Scientist: The site's most distinctive residue is an aspartate on a helix of the target, 7,8-dihydroneopterin aldolase from Chloroflexota. The binder is a nanobody, and both chains are numbered sequentially.

Target: MKSKKSDLIFLEGMRFYAFHGNNVEERTSGQPFVVDLEAKIDLLAAGISDNLSDTVSYTHLYKVVKSEMEASPKSLLESVANSIAQKILDSYPIDEIKVRLKKTNPPIKGACLSGAGVEVVRVRTGHQDSAPAKPLLL

Starting nanobody: QVQLQESGGGLVQPGGSLRLSCAASGSPVSDLRMGWYRQPPGKQREWVATIFVGGNLKYADSVKGRFAISRDNAKNTVYLQMNDLKPEDTAVYYCNARRGRDESWGQGTQVTVSS

Predicted starting complex, target first:
């Protein structure tokens, strides 16, 4: 028996100009970035009720991404993508999120490519399915 | 570094109500994913309710409709209003706060529902 396909909310091609990177030129001059995300969340209840309260607004997800992309520059895209993912998981009832972050014109001498980046997948921890290995005794 | 202190537990008759409080220090509760967990006697800790940074609420099926989580940013405190209490709700209740990988727990407060 195959697993049930997961519902998701997505945002594609979110463009930002930012200063993330390990290279001096990246930190001082900046460059264009593109962010894509897929947020796994059960959409059945919202599909039946037609109520915004039963889903998560992609406008709110966009605002988190924008805030994190425009925060203080980081050296590693892994750090930025992880920060976006963790903030969204703390902010909204999303089970799993995939964040793809790329430089569309990376400063790689002589390279001919469409972009370079990272893709991270994060699952919300410490929610209803989690339990300690044993009771807390303190 | 977030520190949490629960209060408001006690002995209550079935059908009664209690309100638990979780006072936080070290971070505004508005920046934290806050939750309540409980550990019934002889059982593993189980999730009860969550309030997300964005304000969304989630509840375990066993408490839905009877319990309400809320927060008061001015007092830096999260609450669990527990109504229509049943003997099965007897447990140590723990407050939890999370920001990314950083997680904090309180010491717990005992709730006993008995005739």
């Amino acid at each position: 028996m195959k697993s049930k396909k997961s519902d998701l909310i997505f945002l594609e091609g979110m463009r930002f100009y930012a200063f993330h990177g390990n290279n001096v030129e990246e930190r001082t001059s900046g460059q264009p970035f593109v962010v894509d995300l897929e947020a796994k969340i059960d959409l059945l209840a919202a599909g039946i009720s037609d109520n915004l309260s039963d889903t998560v607004s992609y406008t709110h997800l966009y605002k988190v991404v924008k805030s994190e992309m425009e925060a203080s520059p980081k050296s590693l895209l892994e750090s930025v993508a992880n920060s976006i993912a963790q903030k969204i998981l703390d902010s909204y009832p999303i089970d799993e999120i995939k964040v793809r972050l790329k430089k569309t014109n990376p400063p790689i001498k002589g390279a001919c490519l469409s972009g370079a980046g990272v893709e991270v997948v994060r699952v919300r921890t410490g929610h209803q399915d989690s339990a300690p290995a044993k009771p807390l005794l303190l | 570094q977030v520190q949490l202190q629960e209060s408001g537990g006690g002995l209550v008759q079935p059908g009664g109500s209690l309100r638990l409080s979780c006072a936080a220090s070290g971070s505004p509760v508005s920046d934290l994913r806050m939750g309540w967990y409980r550990q019934p006697p002889g059982k593993q800790r189980e999730w009860v309710a969550t309030i997300f940074v964005g304000g969304n609420l989630k509840y375990a099926d066993s408490v839905k409709g009877r319990f309400a989580i809320s927060r008061d940013n001015a007092k830096n405190t999260v609450y669990l209003q527990m109504n229509d209490l049943k003997p099965e709700d007897t447990a140590v209740y723990y407050c939890n706060a999370r920001r990314g990988r950083d997680e904090s727990w309180g010491q717990g407060t005992q709730v006993t529902v008995s005739s």

Colleague: That is target Asp90, which faces the nanobody's CDR loops. All the structures here are models, and their binding effects are computed rather than measured.

Scientist: In the nanobody's CDR2, Gly55 only grazes target Ser91. Does Gly55Arg improve, impair or maintain binding?

Colleague: It likely impairs it severely, and no reliable pose emerges. So faint a contact doesn't explain that; perhaps the loop needs glycine's flexibility.

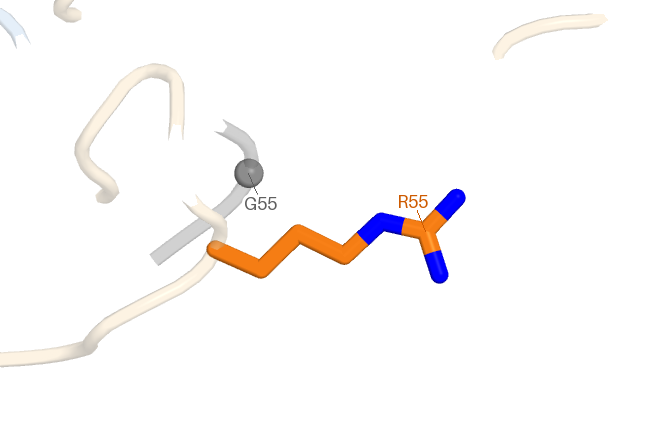
Gly55Arg, with no target residue near enough to draw; close-ups show old side chains in gray, new ones in orange and target residues in blue. Dashes in these pictures mark polar contacts in a single prediction; the text counts only contacts that most of the models share.

Scientist: Phe52, also in CDR2, rests against target Ser91, Tyr92, Pro93 and Arg124. Would Phe52Met disrupt binding?

Colleague: Yes, badly, in the prediction. The mutant has no convincing placement. Methionine is hydrophobic, but probably can't reproduce the ring's broad, flat surface.

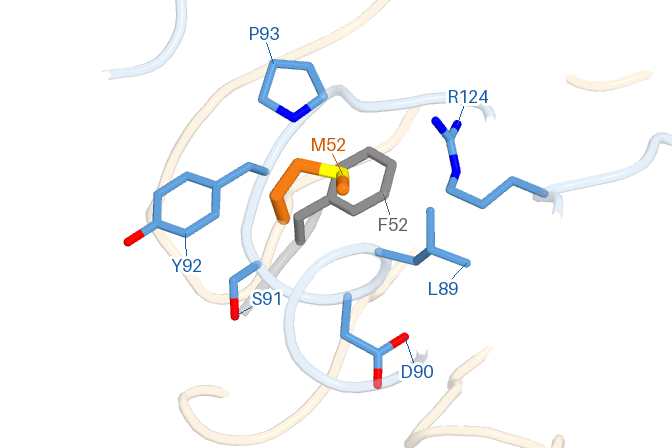
Phe52Met with target Ser91, Tyr92, Pro93 and Arg124.

Scientist: Arg33 in CDR1 forms a salt bridge with target Asp90, hydrogen-bonds to the backbone at Leu89 and Thr125, and lies against Arg124 despite their like charges. Arg99 in CDR3 brushes Asp90. After Arg33Glu+Arg99Tyr, does binding go down?

Colleague: Yes, predicted binding falls steeply. Glu33 pairs with target Arg124 instead, and Tyr99 finds no lasting partner. The pose moves: Asn56 gains a bond to the target's Thr55 backbone, but nanobody Tyr37, Trp47 and Phe52 lose contacts. Giving up the Asp90 bridge may be costly, though the replacements aren't separated.

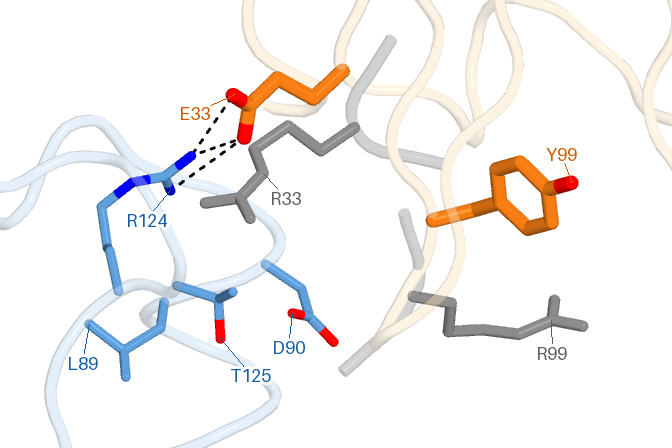
Arg33Glu+Arg99Tyr with target Leu89, Asp90, Arg124 and Thr125.

Scientist: Take Phe52 again, with its ring against target Tyr92 and Pro93. Rate Phe52Gly: helps, hurts or neutral?

Colleague: It's predicted to hurt greatly, leaving no dependable pose. Without a side chain, that patch presumably goes uncovered.

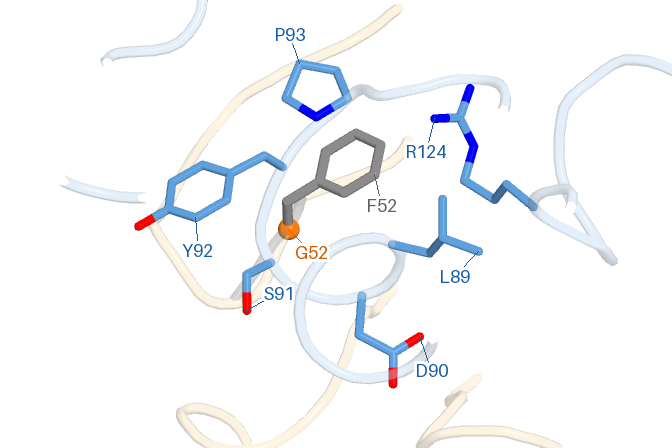
Phe52Gly laid onto the earlier design's pose, with target Ser91, Tyr92, Pro93 and Arg124.

Scientist: Asn56 in CDR2 touches target Pro93, while Arg98 in CDR3 leans on target Thr125 and hydrogen-bonds to it. What's your estimate for Asn56Leu+Arg98Asn?

Colleague: Binding is likely much impaired. Leu56 meets target Tyr92, and Asn98 hardly reaches Asp90 or Thr125. Framework Arg45 picks up target Pro135, but Gly54 loses its backbone bond to target Ser91. That suggests a disturbed CDR2, without showing which replacement is responsible.

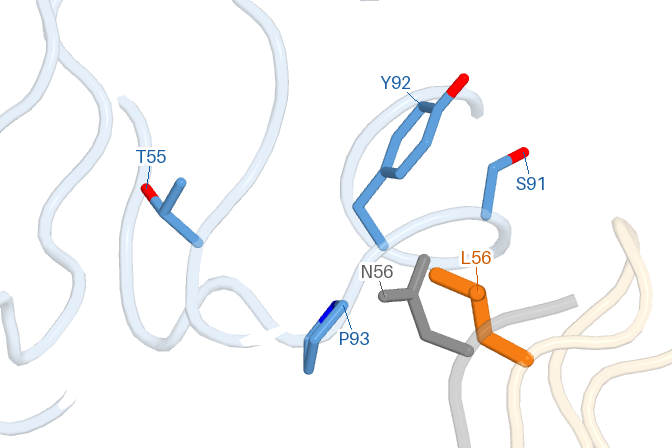
Asn56Leu with target Thr55, Ser91, Tyr92 and Pro93.

Scientist: Would Phe52Pro, putting a different ring where phenylalanine covers target Ser91 through Pro93, disrupt binding?

Colleague: Yes, a large loss is predicted, with no trustworthy pose. Proline's small ring probably can't span the patch, and may also distort the backbone.

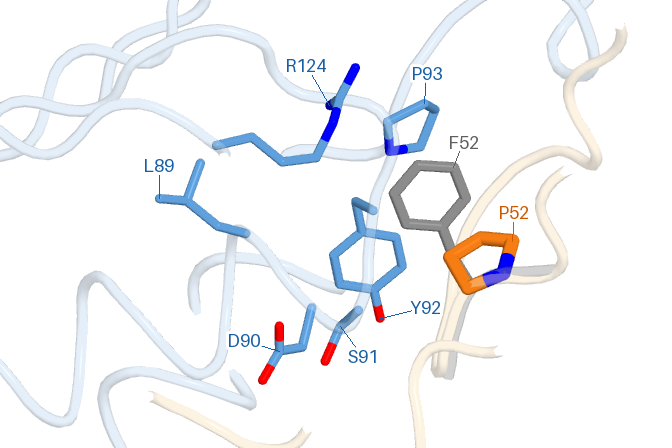
Phe52Pro laid onto the earlier design's pose, with target Ser91, Tyr92, Pro93 and Arg124.

Scientist: Arg98Met alone replaces the hydrogen-bonding partner of target Thr125. Does binding drop?

Colleague: No, it's expected to stay about level. Met98 only skims target Asp90 and Thr125, so arginine's bonds there seem dispensable. We still keep the starting design.

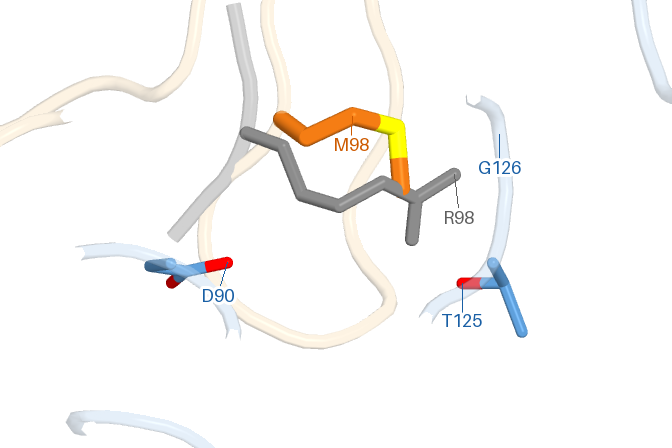
Arg98Met with target Asp90, Thr125 and Gly126.

Scientist: Val53 in CDR2 bonds backbone to backbone with target Asp90 and nestles against Asp90 and Ser91. Asn56 touches target Pro93. How do you rate Val53Leu+Asn56Leu?

Colleague: It hurts predicted binding heavily, and no credible pose appears. Leucine may crowd the helix at position 53, but Asn56Leu is common to this and the earlier poor mutant, so either replacement could be the cause.

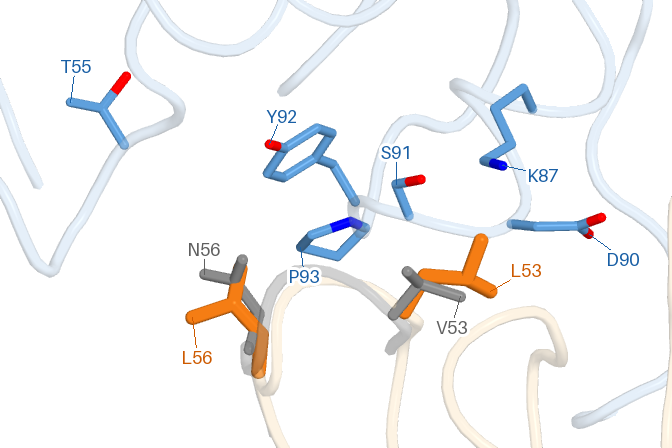
Val53Leu+Asn56Leu with target Thr55, Asp90, Ser91, Tyr92 and Pro93.

Scientist: Arg101 in CDR3 makes only glancing contact with target Gln86. Is Arg101Glu likely to improve, impair or maintain binding?

Colleague: It likely improves it, and becomes the best design so far. Glu101 merely brushes target Asn82 and Gln86, so the contacts don't explain the gain. Removing a positive charge near target Arg122 might help.

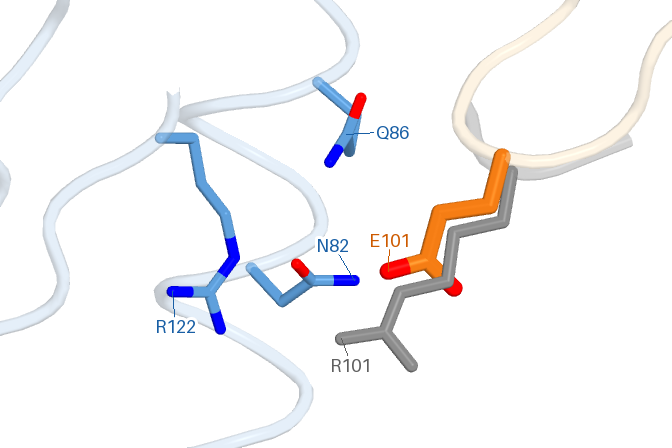
Arg101Glu with target Asn82, Gln86 and Arg122.

Scientist: With Glu101 in place, Phe52Arg+Val53Ile changes the neighbors that cover target Asp90 through Pro93. Would that disrupt binding?

Colleague: Yes, severely by prediction, and the mutant has no settled pose. Arg52 would put positive charge beside target Arg124 and remove the aromatic ring. That fits the other Phe52 replacements, although Ile53 may contribute.

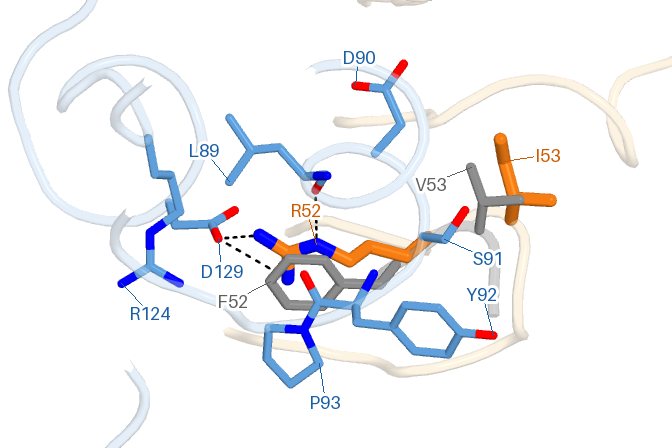
Phe52Arg+Val53Ile with target Asp90, Ser91, Tyr92, Pro93 and Arg124.

Scientist: Gly54 in CDR2 makes a backbone hydrogen bond with target Ser91. After Gly54Ala, does binding go down?

Colleague: No, predicted binding rises, making this the best design so far. Ala54 keeps the bond and adds contact with target Tyr92. Its methyl group seems to fill a small space without upsetting the loop.

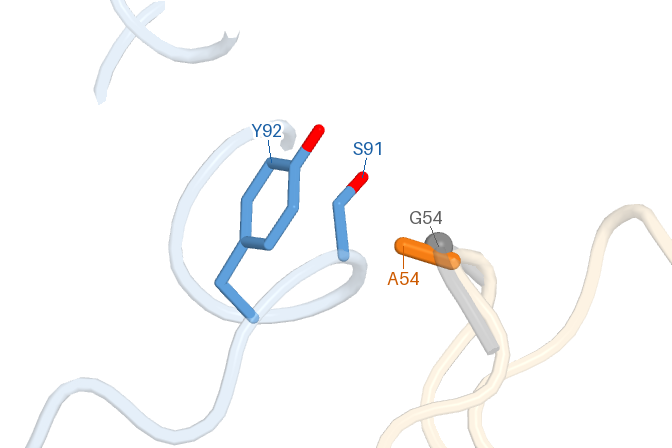
Gly54Ala with target Ser91 and Tyr92.

Scientist: In that design, Arg33 still pairs with target Asp90, bonds to the Leu89 backbone and lies beside Arg124. Arg33Trp: helps, hurts or neutral?

Colleague: It's expected to hurt a great deal, and yields no reliable pose. Tryptophan is bulky and can't form a salt bridge. Together with the Glu33 mutant, this suggests that pairing with Asp90 outweighs any repulsion from Arg124.

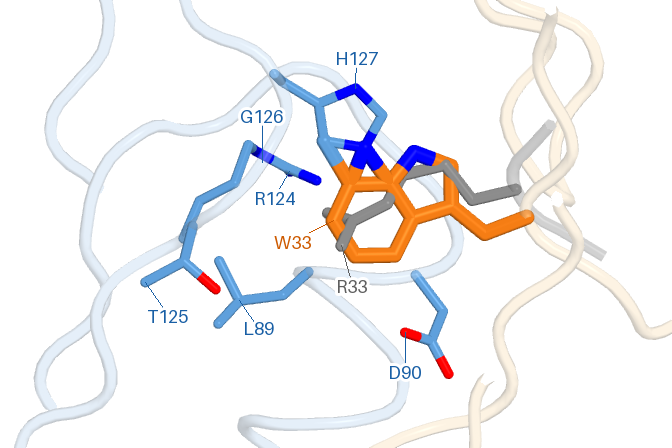
Arg33Trp with target Leu89, Asp90, Arg124 and Thr125.

Scientist: Asn56 touches target Pro93, and Glu101 lightly meets target Asn82 and Gln86. Estimate the effect of Asn56Tyr+Glu101Tyr.

Colleague: It likely improves binding, so both tyrosines join Ala54 in the best design so far. The pose shifts, and Tyr56 lies against target Val56, Tyr92 and Pro93 while hydrogen-bonding to the Thr55 backbone. Tyr101 presses against target Asn82 and Gln86 and bonds to both, and Ala54 settles onto target Ser91. A ring tipped with a hydroxyl plausibly suits these partly polar surfaces, but neither replacement can be credited alone.

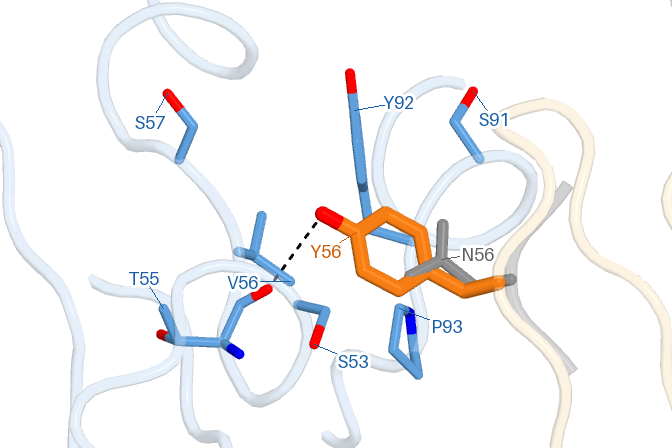
Asn56Tyr with target Thr55, Val56, Tyr92 and Pro93.

Scientist: Val53 still sits against target Asp90 and Ser91, with its backbone bonded to Asp90. Would Val53Thr disrupt binding?

Colleague: No, modelled binding looks undisturbed. Thr53 keeps its Asp90 contacts and trades packing for a hydrogen bond at Ser91, while Phe52 now reaches Asp90 too. Threonine's valine-like shape probably explains the tolerance. Valine stays.

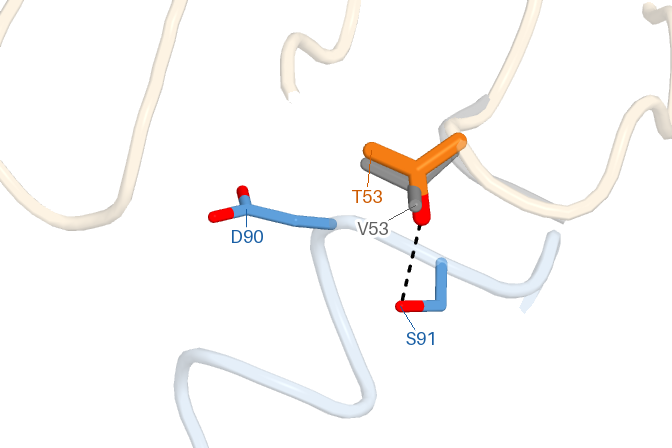
Val53Thr with target Asp90 and Ser91.

Scientist: Thr50 in CDR2 has no consistent target partner, and Arg98 hydrogen-bonds to target Thr125. Does binding fall with Thr50Trp+Arg98Tyr?

Colleague: No, it's predicted to hold about level. Trp50 lies against target Arg124 and Gly126, and Tyr98 against Thr125 and Gly126. The added packing may just offset the lost bond, and neither replacement is kept.

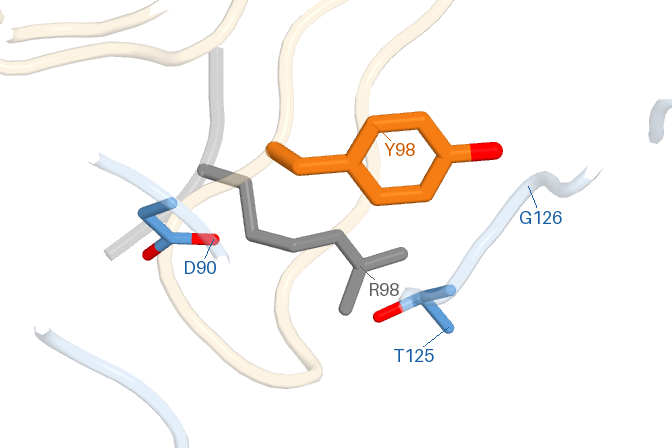
Arg98Tyr with target Asp90, Thr125 and Gly126.

Scientist: Rate Arg98Asp, again replacing the arginine bonded to target Thr125.

Colleague: It hurts predicted binding. Asp98 also bonds to Thr125, but Gly100 loses its backbone bond to target Asp90, and Tyr101 lets go of target Gln86. A negative charge near Asp90 may push CDR3 away, which would fit uncharged methionine being tolerated.

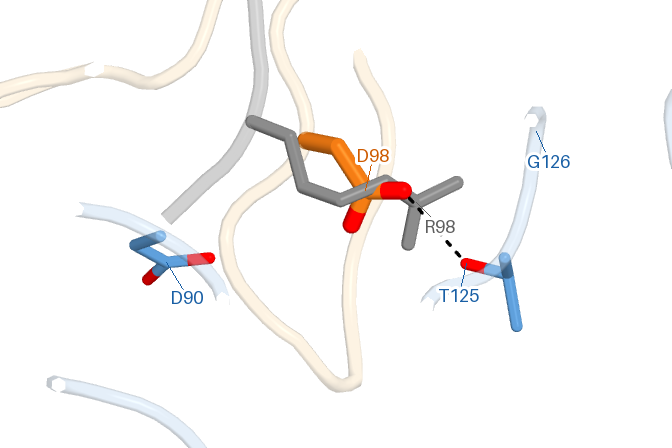
Arg98Asp with target Asp90, Thr125 and Gly126.

Scientist: Which design is best overall?

Colleague: The one carrying Gly54Ala+Asn56Tyr+Arg101Tyr. Its predicted binding is far better than the starting design's, and its interface is modelled with confidence.

Final nanobody: QVQLQESGGGLVQPGGSLRLSCAASGSPVSDLRMGWYRQPPGKQREWVATIFVAGYLKYADSVKGRFAISRDNAKNTVYLQMNDLKPEDTAVYYCNARRGYDESWGQGTQVTVSS

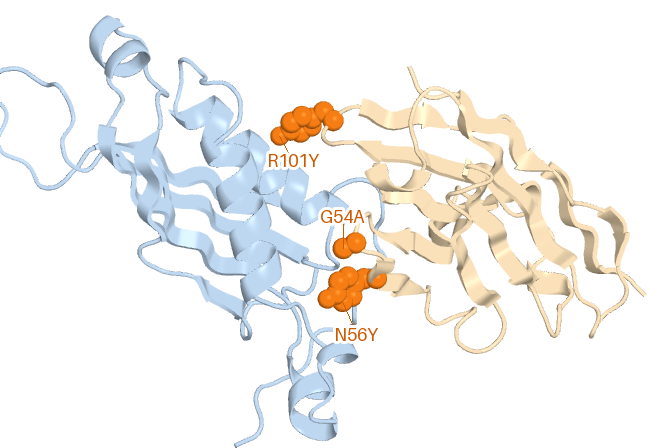
The whole final complex, with the target pale blue, the nanobody pale orange and side chains that differ from the start as orange spheres.

Scientist: So what does this target want from a binder?

Colleague: The predictions favor a core built around target Asp90 through Pro93. Nanobody Arg33 supplies the positive partner for Asp90, Phe52 an aromatic face for the adjoining patch, and positions 53, 54 and 100 the backbone hydrogen bonds. Position 53 suits compact valine or threonine, and 54 prefers alanine to glycine. Tyrosines at 56 and 101, favored as a pair, extend the interface with both packing and hydrogen bonds. Framework Tyr37 holds the target's Gly126 backbone.

They argue against replacing Arg33 or Phe52, and against arginine at 55. Position 98 is more forgiving, but aspartate there is disfavored. Leucine at 56 and larger side chains at 53 are also suspect, though that evidence comes only from combined replacements.